Side-chain swaps in a nanobody against a DUF2019 protein

The nanobody covers a mostly helical surface of its target, a DUF2019 domain-containing protein from Hyphomicrobiales. Alanines, leucines, valines and a few aromatic rings make much of this surface nonpolar, with several aspartates and an arginine adding charge.

Target sequence, possibly a single domain of the protein: MKRAKLENMSVDQLVGRYAEVGVALEKAELMGEIGRVNRLFGQIIALERELRARGCDARLALFALYDHPSPQVRLNAAKATLGVASDAAKRVIQDIYDTESGPQALDGGMTLRFLENGVFKPD

Starting nanobody: QLQLVESGGGLVQAGGSMRLSCAASGTFTINSWGWHRQAPGKQRELVAKIWREFTIYDDSVKGRFTISRDNTKNTVYLQMNSLKVEDTAVYYCAAYRYSPGLKTYWGQGTQVTVSS

Modelled complex:
Amino acid sequence: MKRAKLENMSVDQLVGRYAEVGVALEKAELMGEIGRVNRLFGQIIALERELRARGCDARLALFALYDHPSPQVRLNAAKATLGVASDAAKRVIQDIYDTESGPQALDGGMTLRFLENGVFKPD
Amino acid sequence: QLQLVESGGGLVQAGGSMRLSCAASGTFTINSWGWHRQAPGKQRELVAKIWREFTIYDDSVKGRFTISRDNTKNTVYLQMNSLKVEDTAVYYCAAYRYSPGLKTYWGQGTQVTVSS
Repeated sequence: MKRAKLENMSVDQLVGRYAEVGVALEKAELMGEIGRVNRLFGQIIALERELRARGCDARLALFALYDHPSPQVRLNAAKATLGVASDAAKRVIQDIYDTESGPQALDGGMTLRFLENGVFKPD
Repeated sequence: QLQLVESGGGLVQAGGSMRLSCAASGTFTINSWGWHRQAPGKQRELVAKIWREFTIYDDSVKGRFTISRDNTKNTVYLQMNSLKVEDTAVYYCAAYRYSPGLKTYWGQGTQVTVSS
């Protein structure tokens, strides 16, 4: 993540950055670059934390990413909004599980199973 | 350039109903829309969002307001029932489109005034 302070970014800028990091994460996973994957995941968490800190409306801005061409971006946005947009987010994850064959589909399937059995309780 | 044109609004008695419409100019299909409102002296707040057939409402309007869309007309609606004085605000439609970065398009706003 660039050292630019997230607190100075607009919601639109945060969401745009979230999508960029998600695309980079997808590529790092494909290339088996474990260190890069870990670093990029840390950036995703920091962006999600900032959006959450700004309130529900900022968090729901991730709705715009539900139609992103990258399945990793769609998955990240859906998981981040399960607590505030449960039915829509589940639909995004289900579509990924049904149509993708990579690690995003596996992650999506596990997420849906943990939601169904109550192990994962999104907020 | 995408432009949003709102219609509807005006004066209504408490308990009444009103429907707002917002049409987008241009050839883009819009799947993600929102309605926001701003009361005097307050910050703009989310009222409702829609993505495809899925809807989200602020707690203060659940059960009273309904967001819907018509893809063939590139239009979003807000049906407001059981209106209260505290619903008085300028209402703005929003369209959300991902193009290099998120871009939010706003309507000009329409006044809704609920009298007792």

Numbering runs sequentially along each chain and follows no antibody scheme. In the starting model, the binder's CDR2 loop lies across target Leu60, Phe63, Tyr66 and Asp67 and the stretch from Ala85 to Asp95. CDR3 reaches target Asp12, Val15, Ala19, Ala64, Leu65 and His68, while the binder's framework residue Leu46 meets target Asp57. All structures and outcomes here come from computation, and none from an assay. Each mutant is made by swapping binder residues in the running best, which is initially the starting nanobody.

1. S32A removes the hydroxyl from CDR1 Ser32, which only grazes target Phe63. Predicted affinity falls, and the swap is not kept. The mutant has no reliable placement on the target, and so faint an original contact does not explain the loss.

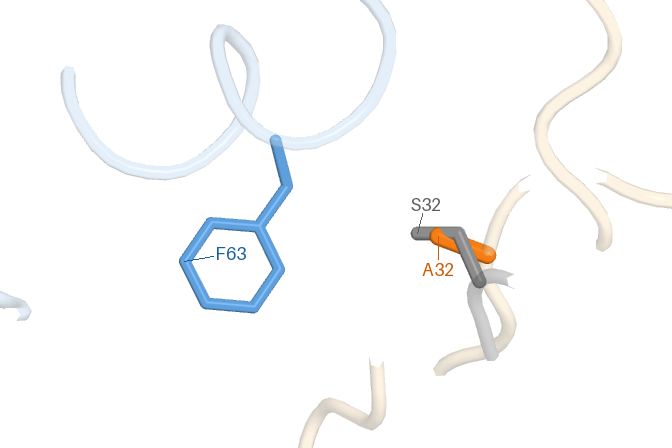
S32A beside target Phe63, with the old side chain in gray, the new one in orange and the target in blue. Only one of the repeated predictions is pictured each time, with dashes for its possible hydrogen bonds; a bond that most other predictions lack is treated as absent in the text.

2. W51V puts a small branched side chain in place of CDR2 Trp51, which lies against target Phe63, Tyr66, Asp67, Ala88, Arg91 and Val92 and hydrogen-bonds to Asp67. The mutant underperforms the starting design in silico by a wide margin. No dependable pose emerges. Valine probably cannot span the surface that the indole covers, and its side chain has no hydrogen-bond donor.

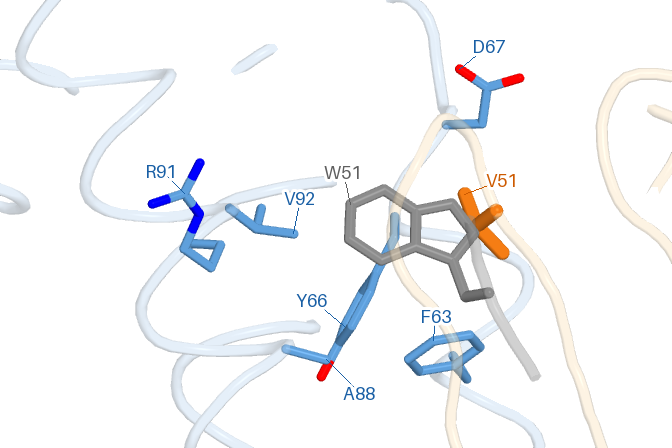
W51V among target Phe63, Tyr66, Asp67, Ala88, Arg91 and Val92.

3. W51Y and R97K exchange the same tryptophan for tyrosine and alter CDR3 Arg97, which has no stable contact with the target. Predicted affinity falls sharply, so both are dropped. The new contacts are uncertain. A phenol may reproduce neither the shape of the indole nor its hydrogen-bond geometry, though an indirect effect of R97K cannot be excluded.

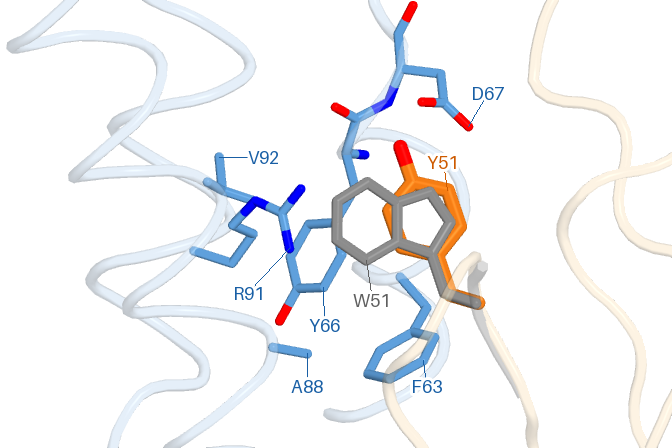
W51Y laid onto the earlier pose, near target Phe63, Tyr66, Asp67 and Arg91.

4. I50E and Y98D introduce two acids. Binder Ile50 brushes target Phe63, and binder Tyr98 rests on target Ala19, Leu65 and His68. In silico, the pair greatly underperforms the running best. The complex is not modelled with confidence. Trading a ring for a charge beside nonpolar residues is plausibly costly, but either swap could be responsible.

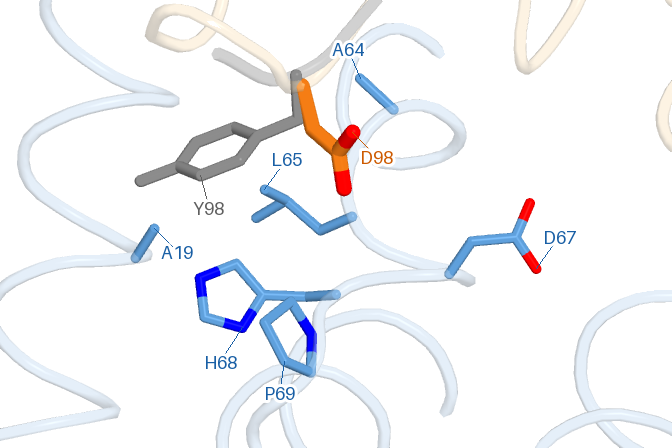
Y98D with target Ala19, Leu65, Asp67 and His68.

5. W51Q and E53N place amides in CDR2, at the tryptophan that covers target Phe63 and at Glu53, which forms a salt bridge with target Arg91. A large fall in predicted affinity follows, and the starting design stays. The binder finds no convincing position. It likely gives up both aromatic packing and a charge pair, in unknown shares.

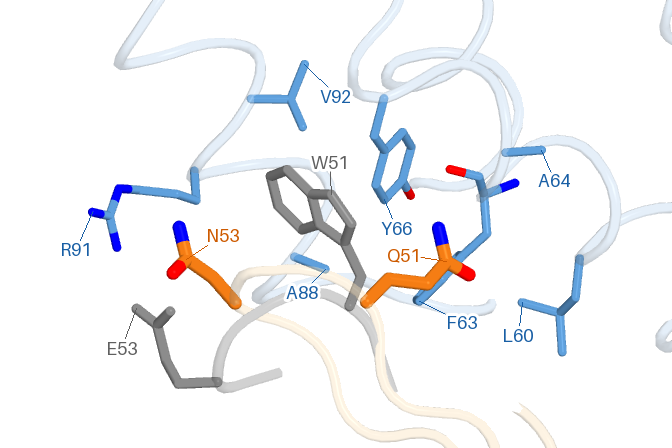
W51Q and E53N superimposed on the earlier pose, with target Phe63, Tyr66 and Arg91.

6. W51F and I56L change Trp51, the hydrogen-bond partner of target Asp67, and CDR2 Ile56, which sits against target Leu60, Phe63 and Ala85. This mutant heavily underperforms in silico and is set aside. Its pose is unresolved. Phenylalanine is smaller than tryptophan and lacks the ring NH, so aromatic character alone may be insufficient, although the leucine could also contribute.

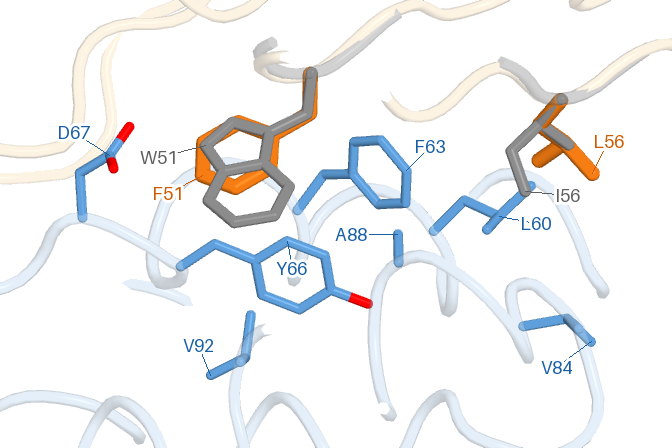
W51F and I56L laid onto the earlier pose, near target Leu60, Phe63, Tyr66 and Asp67.

7. N31D and L102F alter CDR1 Asn31, in marginal contact with target Asp67, and CDR3 Leu102, which leans on target Asp12, Val15 and Ala64. Predicted affinity falls, and neither swap is retained. With no trustworthy pose, the reasons are tentative: the new acid may repel target Asp67, or the rigid ring may fit less well than leucine.

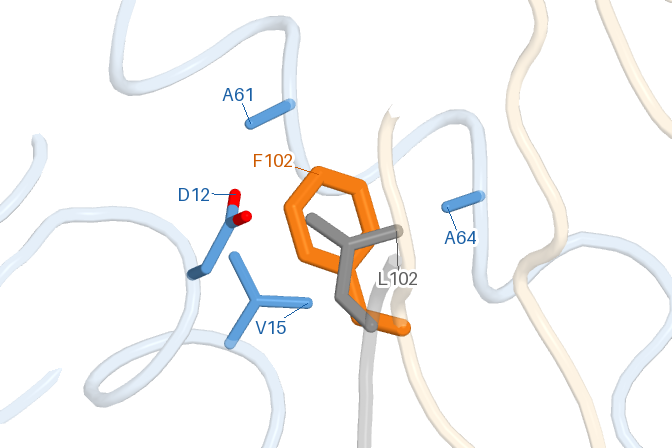
L102F placed on the earlier pose, beside target Asp12, Val15, Ala61 and Ala64.

8. I56V and G101T shorten the isoleucine lying on target Leu60, Phe63 and Ala85 and add a side chain at CDR3 Gly101, which skims target Gly16. The mutant outperforms the starting design in silico and becomes the running best. Val56 keeps the same partners, Thr101 makes no persistent target contact, and binder Leu46 gains packing against target Leu60. Valine may let the binder settle more comfortably, or threonine may stiffen CDR3, but the two effects cannot be separated.

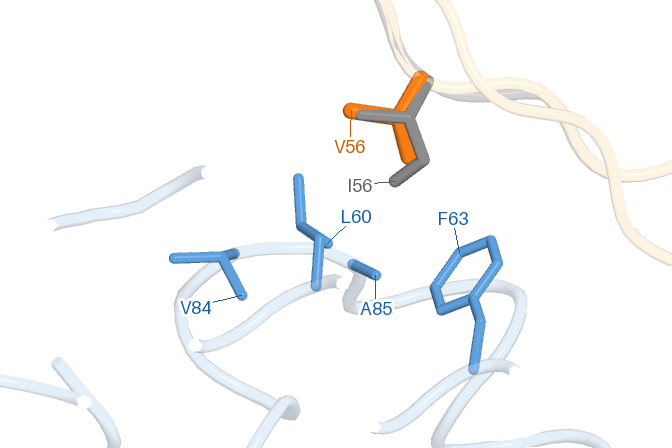
I56V against target Leu60, Phe63, Val84 and Ala85.

9. N31R and K49Y enlarge two side chains. In the running best, Asn31 hydrogen-bonds to target Asp67, while CDR2 Lys49 lies along target Leu60 and Phe63 and donates a hydrogen bond to the Leu60 backbone. Predicted affinity falls steeply, leaving mutant 8 in place. No clear binding mode is found. Crowding is a possible cause, from either a long arginine or a rigid ring in the place of a flexible lysine.

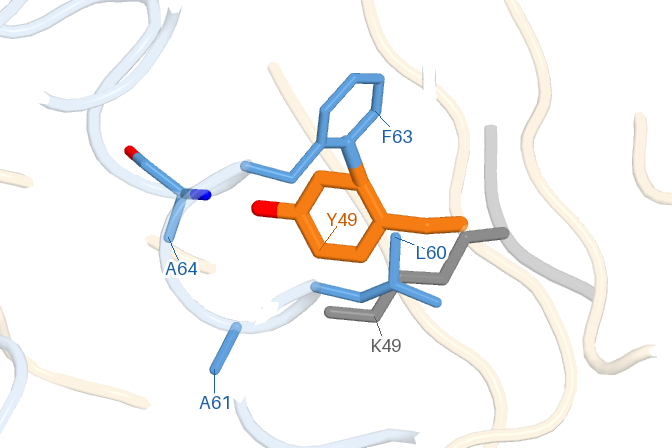
K49Y near target Leu60, Ala61, Phe63 and Ala64.

10. W51H and V56L replace the indole that spans target Phe63, Asp67 and Val92, and the valine touching target Leu60, Phe63 and Ala85. The result underperforms mutant 8 severely in silico. New contacts cannot be assigned with confidence. Histidine can donate a hydrogen bond but covers much less surface, which fits a need for the whole indole, with the leucine again a confounding factor.

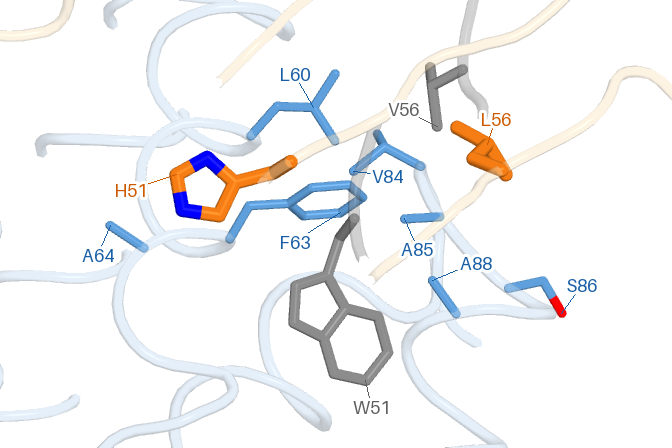
W51H and V56L with target Leu60, Phe63, Ala85 and Ala88.

11. F54D puts an acid in place of CDR2 Phe54, whose ring rests against target Asp87, Ala88 and Arg91. Predicted affinity falls a long way, and the swap is discarded. The modelled placement is unreliable. Aspartate could in principle pair with target Arg91, but lost ring packing and a like charge near target Asp87 probably outweigh that.

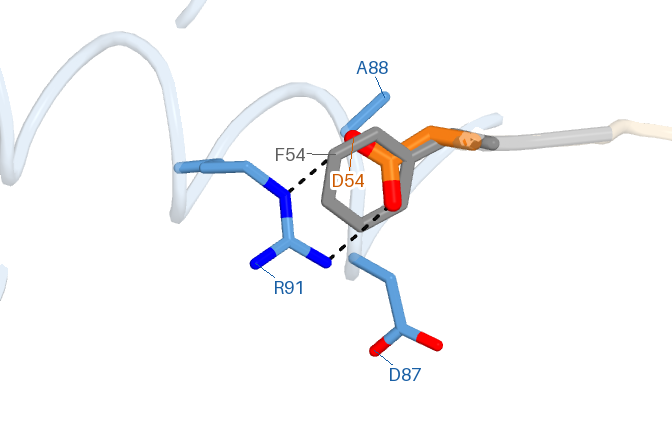
F54D beside target Asp87, Ala88 and Arg91.

12. I50N and Y96D change two residues at the margin of contact: CDR2 Ile50 just reaches target Phe63, and CDR3 Tyr96 just reaches target Ala64. Predicted affinity rises, and both swaps join the running best. The new side chains touch the target as lightly as the old ones, but other contacts shift. Relative to mutant 8, binder Tyr98 gains packing on target Ala19 and Leu65 and leaves Pro69, and binder Leu102 gains target Asp12. Target Leu60 loses its packing with binder Leu46 and its backbone hydrogen bond from binder Lys49. The benefit may be an indirect reseating of CDR3, attributable to neither swap alone.

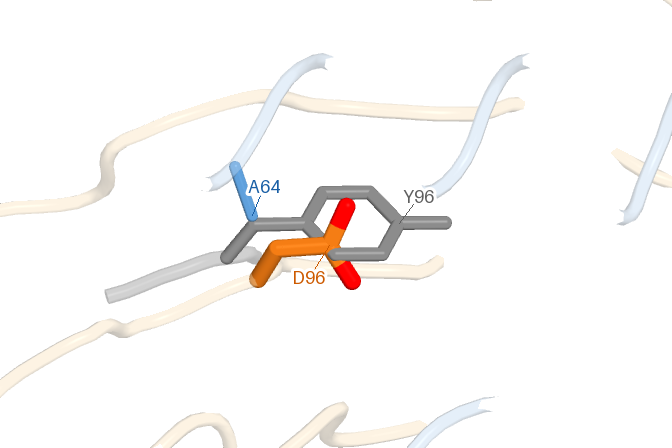
Y96D next to target Ala64.

13. S32A is made in a background where Ser32 now presses against target Phe63. The mutant outperforms mutant 12 in silico and is carried forward. Ala32 keeps that packing, and a methyl group plausibly suits close contact with the ring better than a hydroxyl does. The same swap lowers predicted affinity in mutant 1, where the contact is faint, so its value appears to depend on the swaps made in between.

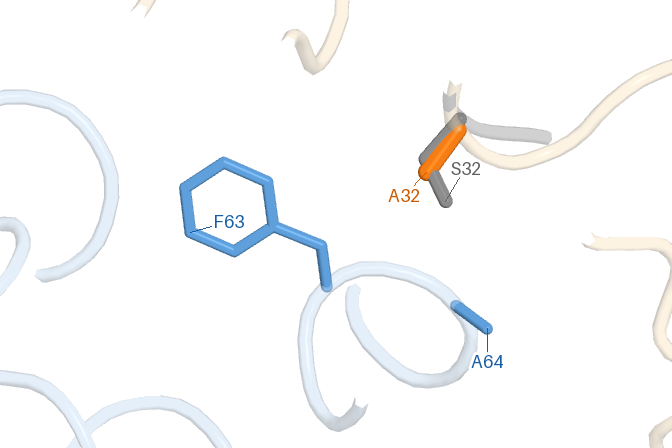
S32A with target Phe63 and Ala64.

14. V56L and Y98I alter the valine now lying on target Leu60 and Ala85 and the tyrosine on target Ala19, Leu65 and His68. Predicted affinity falls far below that of mutant 13, which stays. No credible pose results. Isoleucine may be a poor substitute for a flat ring. Leucine at binder position 56 again accompanies a large loss, but has not been tested alone.

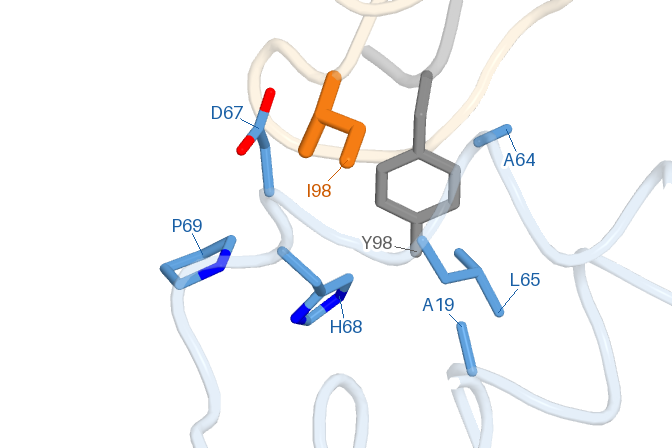
Y98I among target Ala19, Leu65, His68 and Pro69.

15. A32M and F54Y lengthen the alanine that meets target Phe63 and add a hydroxyl to the ring beside target Asp87, Ala88 and Arg91. In silico the mutant underperforms drastically and is not kept. Its arrangement on the target is uncertain. Methionine may overfill a small space, or the hydroxyl may be buried without a partner.

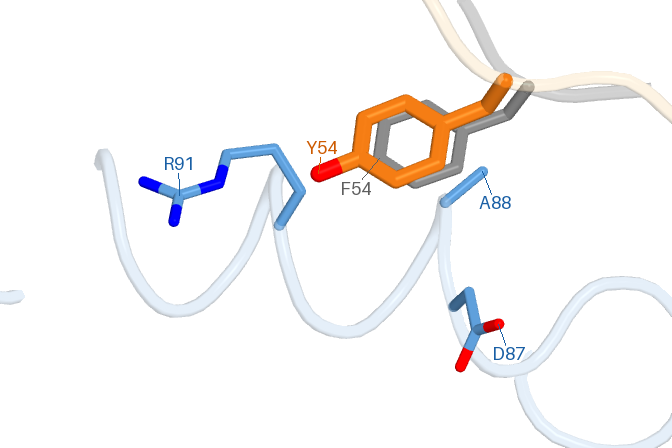
F54Y facing target Asp87, Ala88 and Arg91.

16. E53Q and K103N neutralize Glu53, the salt-bridge partner of target Arg91, and CDR3 Lys103, which has only a glancing contact with target Asp12. Predicted affinity falls greatly, and the running best is unchanged. The prediction settles on no firm pose. Loss of the salt bridge is a likely cause, consistent with mutant 5, although the lysine may also offer some attraction to the target's aspartate.

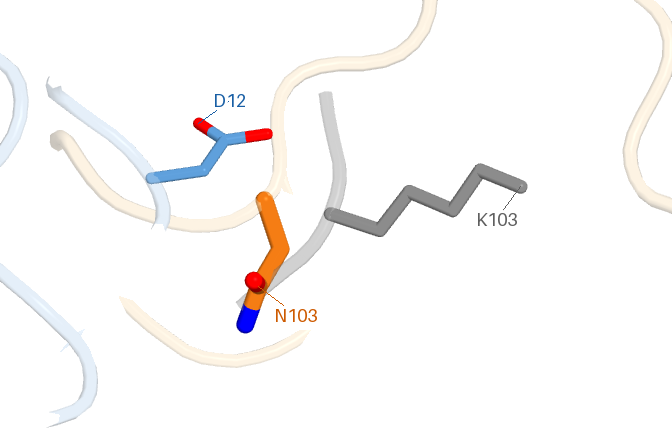
K103N laid onto the earlier pose, near target Asp12.

The overall best is mutant 13, which carries S32A, I50N, I56V, Y96D and G101T. Its predicted affinity is far above that of the starting nanobody, and its interface is modelled with confidence.

Final nanobody: QLQLVESGGGLVQAGGSMRLSCAASGTFTINAWGWHRQAPGKQRELVAKNWREFTVYDDSVKGRFTISRDNTKNTVYLQMNSLKVEDTAVYYCAADRYSPTLKTYWGQGTQVTVSS

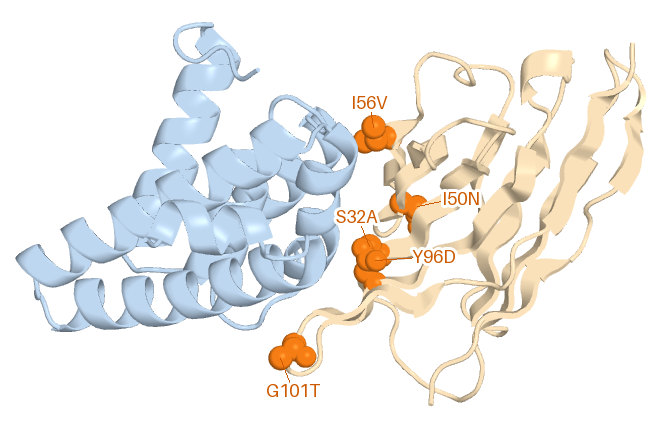
The whole final complex, with the target in pale blue, the binder in pale orange and the side chains that differ from the start as orange spheres.

The predictions favor a binder built around two CDR2 aromatics, each supported by a single-swap mutant. Trp51 covers the target patch of Phe63, Tyr66, Ala88, Arg91 and Val92 and hydrogen-bonds to Asp67, while Phe54 lies on target Asp87, Ala88 and Arg91. Every mutant lacking either ring fares far worse in silico. Beside them, the final model pairs binder Glu53 with target Arg91 and binder Arg52 with target Asp67. Paired swaps support keeping the acid at 53, and position 52 is untested.

Around this core, the favored design has compact nonpolar side chains: Ala32 against target Phe63, and Val56 against target Leu60 and Ala85. It retains the flexible Lys49 along target Leu60 and Phe63. In CDR3, the Tyr98 ring covers target Ala19, Leu65 and His68, Leu102 meets target Asp12 and Val15, and Thr104 hydrogen-bonds to that same aspartate.

The predictions argue against shrinking Trp51 or putting an acid in place of Phe54. Less certainly, because the swaps come in pairs, they disfavor replacing Tyr98, neutralizing Glu53, using leucine at 56 and adding bulk at 32, 49 or 102. The computed gains come from small adjustments to packing and from positions that scarcely reach the target, with the main aromatic and charged contacts left intact.